The target is a tellurite resistance methyltransferase TehB-like domain-containing protein from Bacillota.

Target sequence: MGICPANSVQTYLPLFDKQKKRVVLDYGSGNLRNSLYLHTRGFEVIAVDLPGKTQCSSVPGITLVSPDELKTTNLYIDVTLCTFVLNLIDVTKRVSVFETIAKNTMQGGYLLIETKDVTLRELDSLALLQGFARIHNDTGRFTQIVLYQLIFKKQKISRG

Starting minibinder sequence: NEKKEILEKAIKETKKILDKYVEKFFELAEEGDAKNRDEMQRIRKIGKILYRIIKELKKEVKKA

In silico complex, binder last:
Amino acid sequence: MGICPANSVQTYLPLFDKQKKRVVLDYGSGNLRNSLYLHTRGFEVIAVDLPGKTQCSSVPGITLVSPDELKTTNLYIDVTLCTFVLNLIDVTKRVSVFETIAKNTMQGGYLLIETKDVTLRELDSLALLQGFARIHNDTGRFTQIVLYQLIFKKQKISRG
Amino acid sequence: NEKKEILEKAIKETKKILDKYVEKFFELAEEGDAKNRDEMQRIRKIGKILYRIIKELKKEVKKA
Repeated sequence: MGICPANSVQTYLPLFDKQKKRVVLDYGSGNLRNSLYLHTRGFEVIAVDLPGKTQCSSVPGITLVSPDELKTTNLYIDVTLCTFVLNLIDVTKRVSVFETIAKNTMQGGYLLIETKDVTLRELDSLALLQGFARIHNDTGRFTQIVLYQLIFKKQKISRG
Repeated sequence: NEKKEILEKAIKETKKILDKYVEKFFELAEEGDAKNRDEMQRIRKIGKILYRIIKELKKEVKKA
């Protein structure tokens, strides 16, 4: 029984390479299928999941971080993967996930979502709050695959 | 109770308005985010305000 990366990750890997993206956040990494896939292809990977959720204690070259630790960091992430995460958490927590991801994402960085049980409209609402624009989407019968790009990164100085 | 029903109706109507702004934001982004940047920012600001209003209304529902 092989462990395969998410279909969306495989689909968008050529774009990440073309755009010279290097640093990946694997949000909700689980068994590390996406993390390992990208690590072997030369990406720097930071994997995020709940404490005690994964049996992997460490993998050389992959940094493990909890969601709480991520809330206090200011990383410079090029691409965030969020595959089959949003459908497993409480609806009221989804905005916090997007906030944490956006805080750690570089201007022009990508957010790749693959999920079920979450509408495009709901994803777009969450994305808008953080300044993500939708680049591409593929709505299947049961799943949403959406690629966002952060175009309005928060700045300390605002003009009235 | 009557107060809870009024609050829930207000949330529902505000969500309808938010949905329209969200839809427009992403339509403009697809058309061209560089040329539509100022309008997209204006729409996003309004969308954030609408989202906050919904959040506050939901807090009031919990009190009722």

Every structure here is a prediction, and each verdict comes from a computed assessment of the interface, not a binding measurement.

## Variant 1: positions 23, 26 and 48

The binder changes E23F, F26N and K48L rank far worse than the starting design, which remains the baseline. The variant cannot be placed reliably on the target, so only the old contacts offer clues. F26, on the binder's first helix, lies against target D124, L128, A133, R134 and Y148, a patch that a small, polar asparagine probably covers poorly. The other changes may contribute, since binder E23 grazes target R121 and binder K48 rests on target L129.

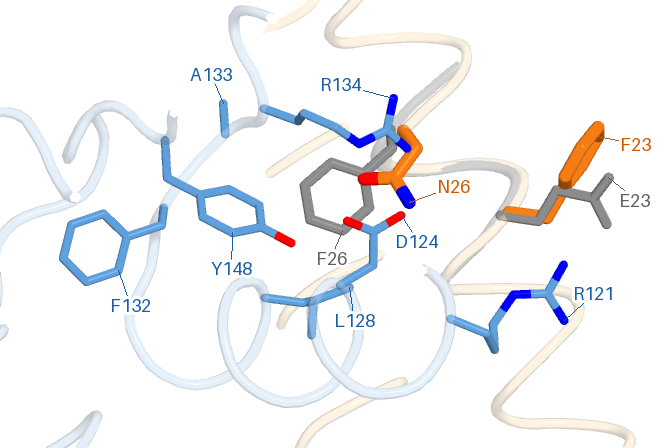
F26N and E23F overlaid on the baseline pose near target R121, L128 and Y148, with old side chains gray, new ones orange and target residues blue. Throughout, dashed lines are the polar contacts of just the one model drawn; only those that persist from model to model count as bonds in the text.

## Variant 2: positions 15, 22 and 26

With K15Q, V22I and F26Y, all on the first helix, the modelled interaction gets stronger. Binder K15 has no steady partner, whereas Q15 hydrogen-bonds to target R121, plausibly a better neighbour for a neutral amide than for another positive charge. I22 keeps valine's contacts with target D124 and L128, though not S125. Y26 touches less of the target than phenylalanine does, but stays on A133 and adds a hydrogen bond to the R134 backbone. No change can be credited alone, and all three enter the baseline.

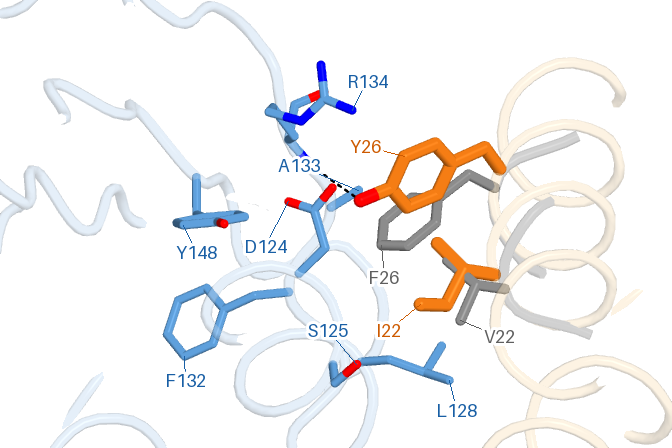
F26Y and V22I near target D124, L128, A133 and R134, with the old binder overlaid on the new pose.

## Variant 3: positions 25, 41 and 44

Combining F25L, Q41L and R44Y gives a far worse ranking, and no dependable structure of the complex. In the baseline, all three binder residues touch target F152, and R44, on the second helix, also hydrogen-bonds to the backbone of target L129. Reshaping so much around one aromatic ring may spoil the fit.

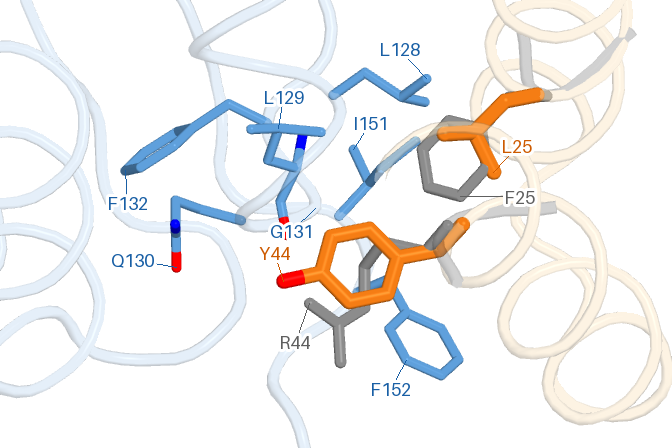
R44Y and F25L overlaid on the baseline pose beside target L128, L129 and F152.

## Variant 4: positions 25, 37 and 40

The modelled interaction becomes much weaker with F25L, R37Q and M40A, and the binder's placement is uncertain. These baseline residues also gather around target F152, with binder R37 hydrogen-bonding to the backbone of target K153. Every replacement is smaller, which could leave the target's ring poorly covered.

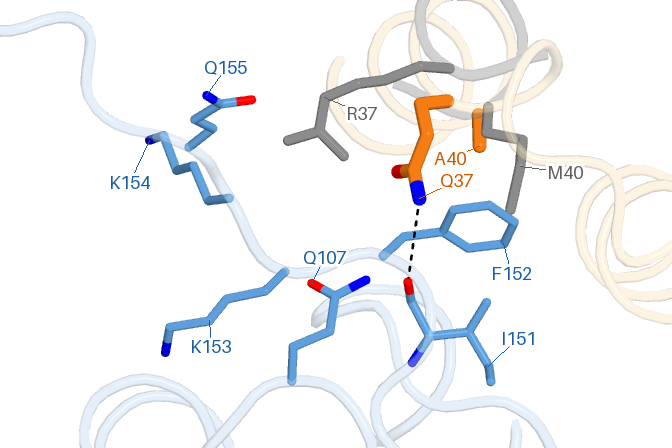
R37Q and M40A with target I151, F152, K153 and Q155.

## Variant 5: positions 26 and 44

Y26S paired with R44A ranks far worse. S26 still hydrogen-bonds to the backbone of target R134 but loses A133. A44 only brushes target L128, giving up arginine's bond to the L129 backbone and its contacts with Q130 and F152. Hydrogen bonds from binder Q15 and R37 disappear too. Keeping the bond at position 26 apparently cannot offset these losses.

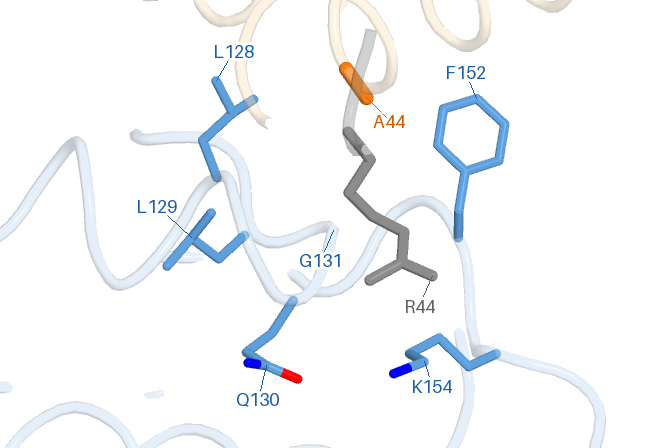
R44A beside target L128, L129, Q130 and F152.

## Variant 6: positions 18 and 48

L18I and K48R make the modelled interaction much weaker, and no convincing complex emerges. In the baseline, binder L18 only skims target S125 and L128, while K48 leans on target L129. Both replacements preserve the general chemistry, and these contacts do not explain so large a drop.

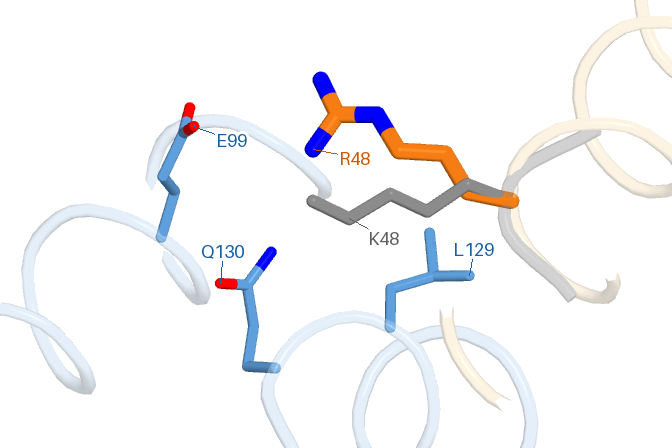
K48R overlaid on the baseline pose near target E99, L129 and Q130.

## Variant 7: positions 26, 33 and 41

A variant carrying Y26I, D33M and Q41I ranks far below the baseline. M33, in the binder's loop, settles against target I151 and F152, and I41 keeps glutamine's contact with that same ring. I26 touches target R134 without tyrosine's hydrogen bond, and binder R37 loses its bond to target K153. The added nonpolar contact may be poor compensation for those polar links.

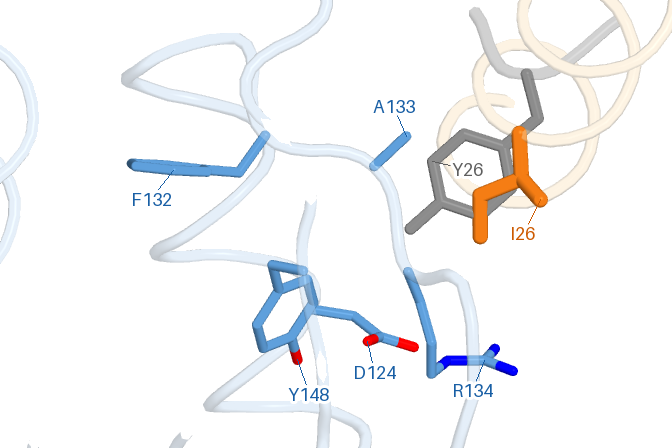
Y26I among target D124, A133, R134 and Y148.

## Variant 8: positions 9, 37 and 44

After K9Q, R37K and R44K, the modelled interaction is much weaker, with no trustworthy binding geometry. Binder K9 has no steady target contact, but R37 and R44 hydrogen-bond to the target backbone at K153 and L129, respectively. Lysine keeps the charge while lacking arginine's broad, flat hydrogen-bonding group. That could matter at either site, and this variant cannot separate them.

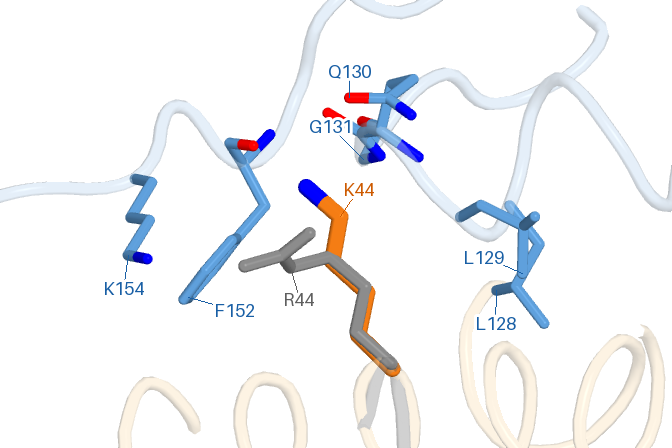
R44K overlaid on the baseline pose near target L129, Q130, F152 and K154.

## Variant 9: positions 18 and 48

L18Q together with K48L ranks far worse, leaving the binder's position unresolved. Binder L18 hardly reaches the target, so glutamine might instead disturb packing between the binder's helices. At position 48, branched leucine may not lie along target L129 as flexible lysine does. Both explanations are tentative.

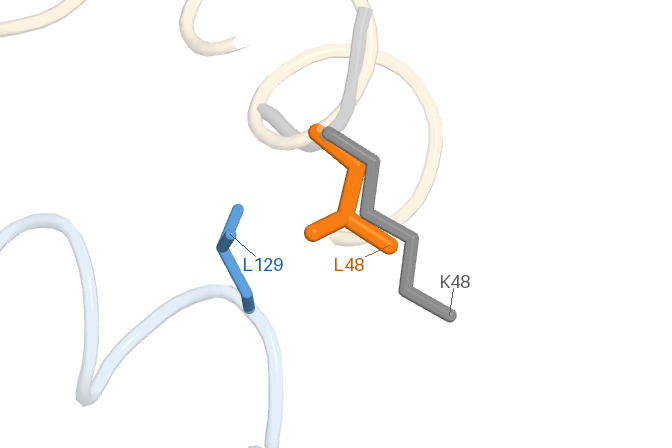
K48L overlaid on the baseline pose next to target L129.

## Variant 10: positions 19, 26 and 51

D19Q, Y26F and Y51M weaken the modelled interaction, and the binder adopts a different pose. In the baseline, D19 forms a salt bridge with target R121, while Y51 covers target V95, E122, S125, L126 and L129 and hydrogen-bonds to E122. Now Q19 grazes target Q155, and F26 and M51 both lie near target F152. The shift suggests that the replaced residues help set the binder's orientation.

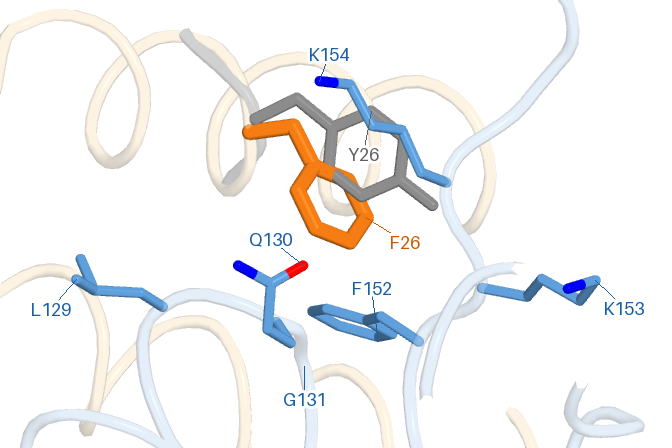
Y26F near target Q130, F152, K153 and K154, with the old binder overlaid on the new pose.

## Variant 11: positions 15 and 29

The pair Q15W and A29I ranks worse. W15 lies against target R121 and S125 but lacks glutamine's hydrogen bond, while I29 touches target I151 just as alanine does. Binder R44 gains contacts, yet I22 loses target L128 and R37 loses its bond to target K153. The extra bulk seems to rearrange the interface without improving the fit.

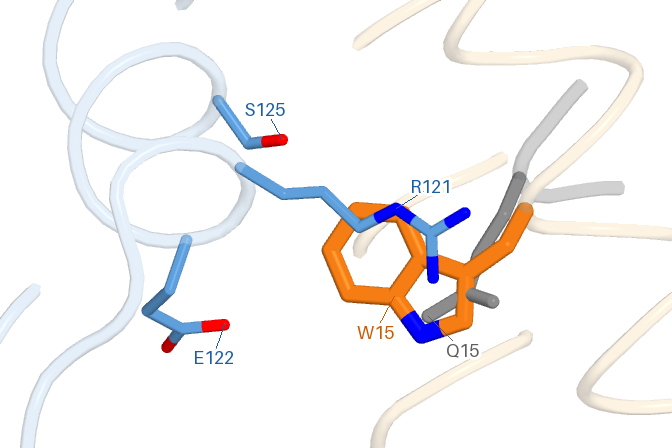
Q15W with target R121, E122 and S125.

## Variant 12: positions 15 and 18

With Q15N and L18W, the modelled interaction gets much weaker. N15 has no steady contact, perhaps because its amide is too short to reach target R121. W18 turns leucine's light touch into contact with target S125, L128 and L129, but binder I22 comes off target D124 and L128. The large ring may gain its place at a neighbour's expense.

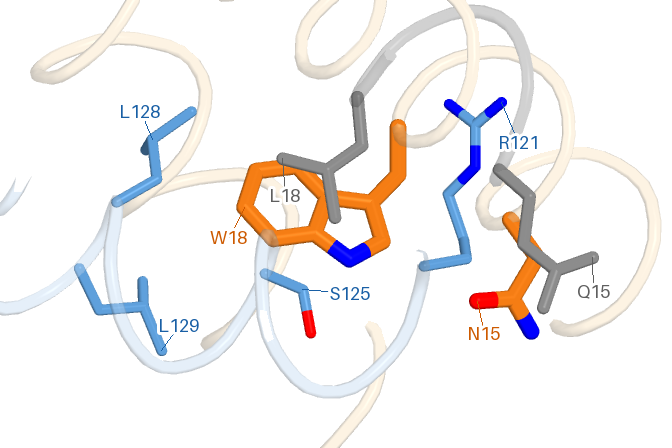
L18W and Q15N beside target R121, S125, L128 and L129.

## Variant 13: positions 25 and 41

F25I plus Q41V ranks far worse and yields no reliable complex. The baseline's F25 spans target L128, G131, I151 and F152, and its Q41 also meets target F152. Isoleucine and valine are shorter and branch close to the backbone, so they may lack the necessary reach.

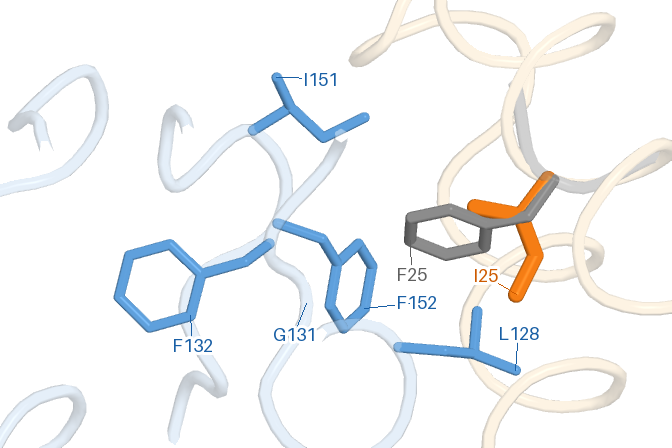
F25I overlaid on the baseline pose among target L128, G131, I151 and F152.

## Variant 14: positions 26, 29 and 51

Introducing Y26L, A29P and Y51I greatly weakens the modelled interaction, and the binder finds no clear position. The tyrosines that hydrogen-bond to target R134 and E122 give way to smaller, nonpolar side chains. Proline may also distort the binder's first helix where A29 meets target I151.

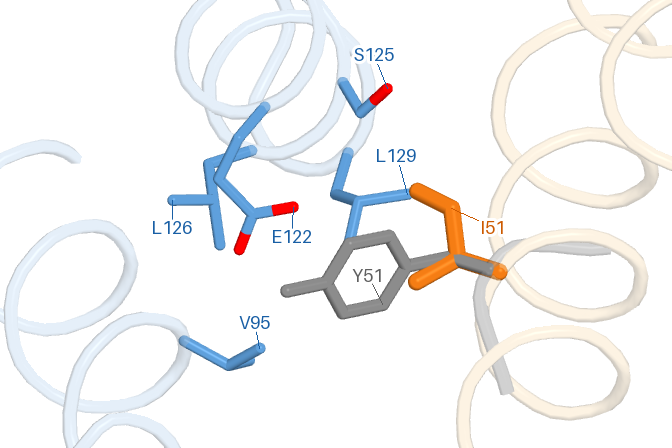
Y51I overlaid on the baseline pose near target V95, E122, L126 and L129.

## Variant 15: positions 12 and 37

K12E and R37K rank better, and both join the baseline. Binder K12 has no steady partner, but E12 forms a salt bridge with target R121, joining the one from binder D19. Binder Q15 moves its hydrogen bond to target S125. K37 stays against target F152 while giving up arginine's contacts with K153 and Q155, and binder F25 loses target I151 and F152. The new charge pair plausibly outweighs these losses, although neither change is tested alone.

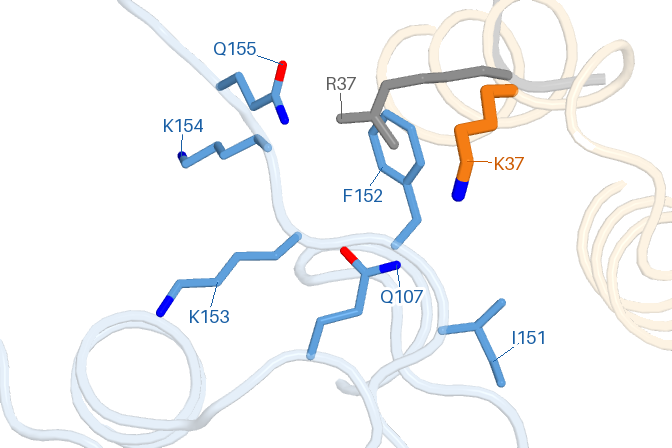
R37K beside target I151, F152, K153 and Q155.

## Variant 16: positions 12, 22 and 37

Against the new baseline, E12D, I22A and K37R rank far worse, with no credible arrangement of the two chains. Aspartate has less reach toward target R121, and alanine removes most of the side chain lying on target D124 and L128. These seem likelier causes than the return of binder R37, which earlier baselines accommodate.

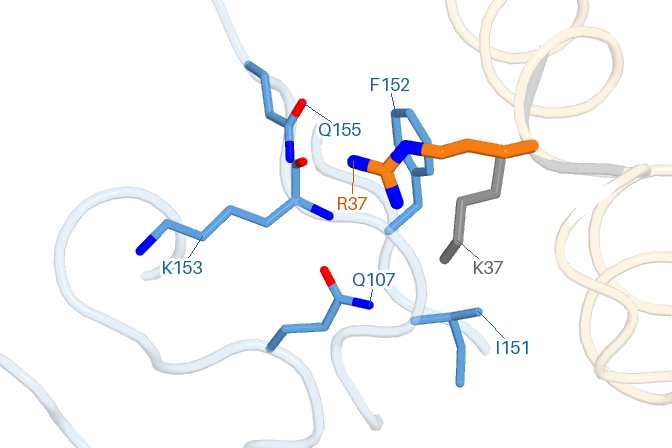
K37R overlaid on the baseline pose near target I151, F152 and K153.

## Variant 17: positions 16, 25 and 41

The modelled interaction weakens sharply with K16E, F25L and Q41R, leaving the new contacts unknown. In the baseline, K16 just reaches target R121, F25 covers target L128 and G131, and Q41 meets target F152. Any attraction between E16 and the target's arginine may be outweighed by the changes at 25 and 41.

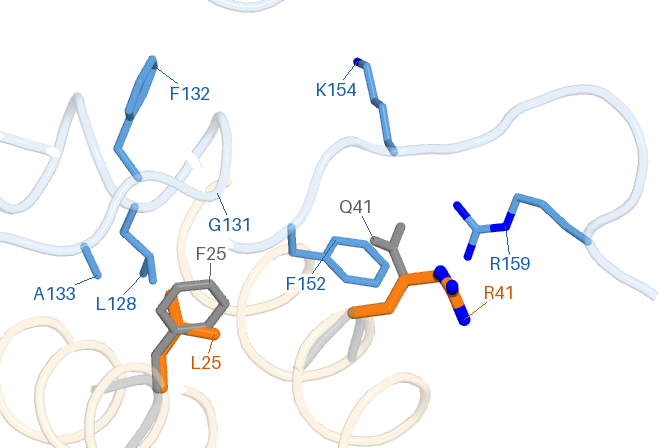
F25L and Q41R overlaid on the baseline pose near target L128, G131, F152 and K154.

## Variant 18: positions 15 and 41

Q15K with Q41S ranks far worse, and the binder cannot be positioned with confidence. Lysine replaces the amide that hydrogen-bonds to target S125 and returns a positive charge to the vicinity of target R121. Serine may be too short to reach target F152 as binder Q41 does. Either change could account for the drop.

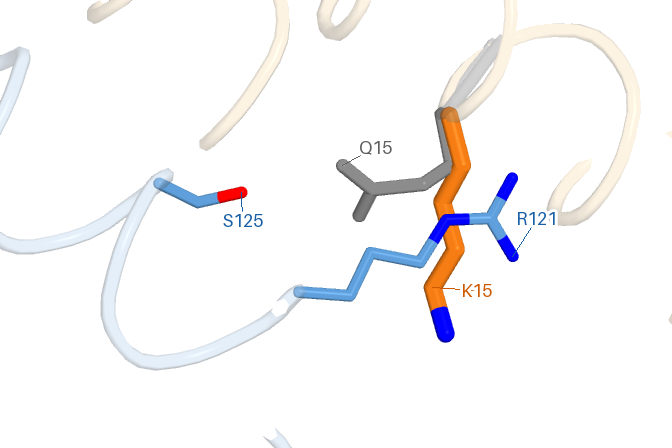
Q15K overlaid on the baseline pose beside target R121 and S125.

## What this target wants

The best design is variant 15, which carries K12E, K15Q, V22I, F26Y and R37K. It ranks far better than the starting design, and its interface is predicted with confidence.

Final sequence: NEKKEILEKAIEETQKILDKYIEKFYELAEEGDAKNKDEMQRIRKIGKILYRIIKELKKEVKKA

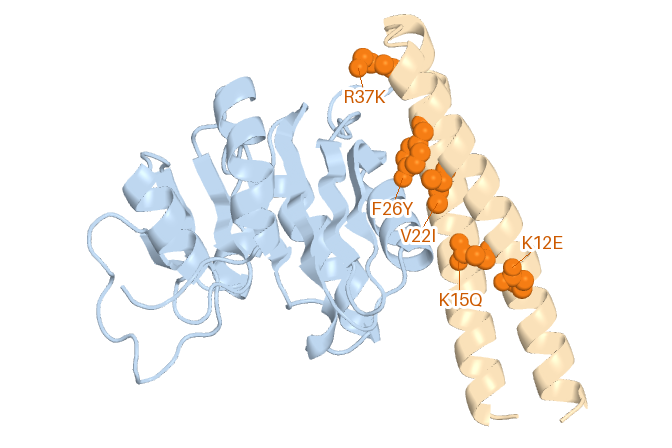
The whole final complex, with the target pale blue, the binder pale orange and side chains that differ from the start as orange spheres.

Around target R121, the predictions favor acidic and neutral polar side chains with enough reach. Binder E12 and D19 form salt bridges with it, while Q15 lies alongside and hydrogen-bonds to target S125.

Along the rest of that target helix and the nearby strand, they favor substantial hydrophobic and aromatic residues. Binder I22 and F25 cover target L128. Tyrosines at 26 and 51 combine packing with hydrogen bonds, to the target's R134 backbone and E122 respectively.

On the binder's second helix, long polar side chains are preferred. K37, Q41 and R44 surround target F152, R44 also bonds to the backbone of target L129, and K48 rests against that leucine. Position 37 accommodates either lysine or arginine.

The predictions disfavor designs that remove the rings at 25, 26 or 51, shrink 22 to alanine, or replace Q15 with lysine, asparagine or tryptophan. Every variant altering binder L18, Q41, R44 or K48 also ranks far worse, even with similar chemistry. Because changes always come in groups, these preferences are firmer for the combinations than for any single position.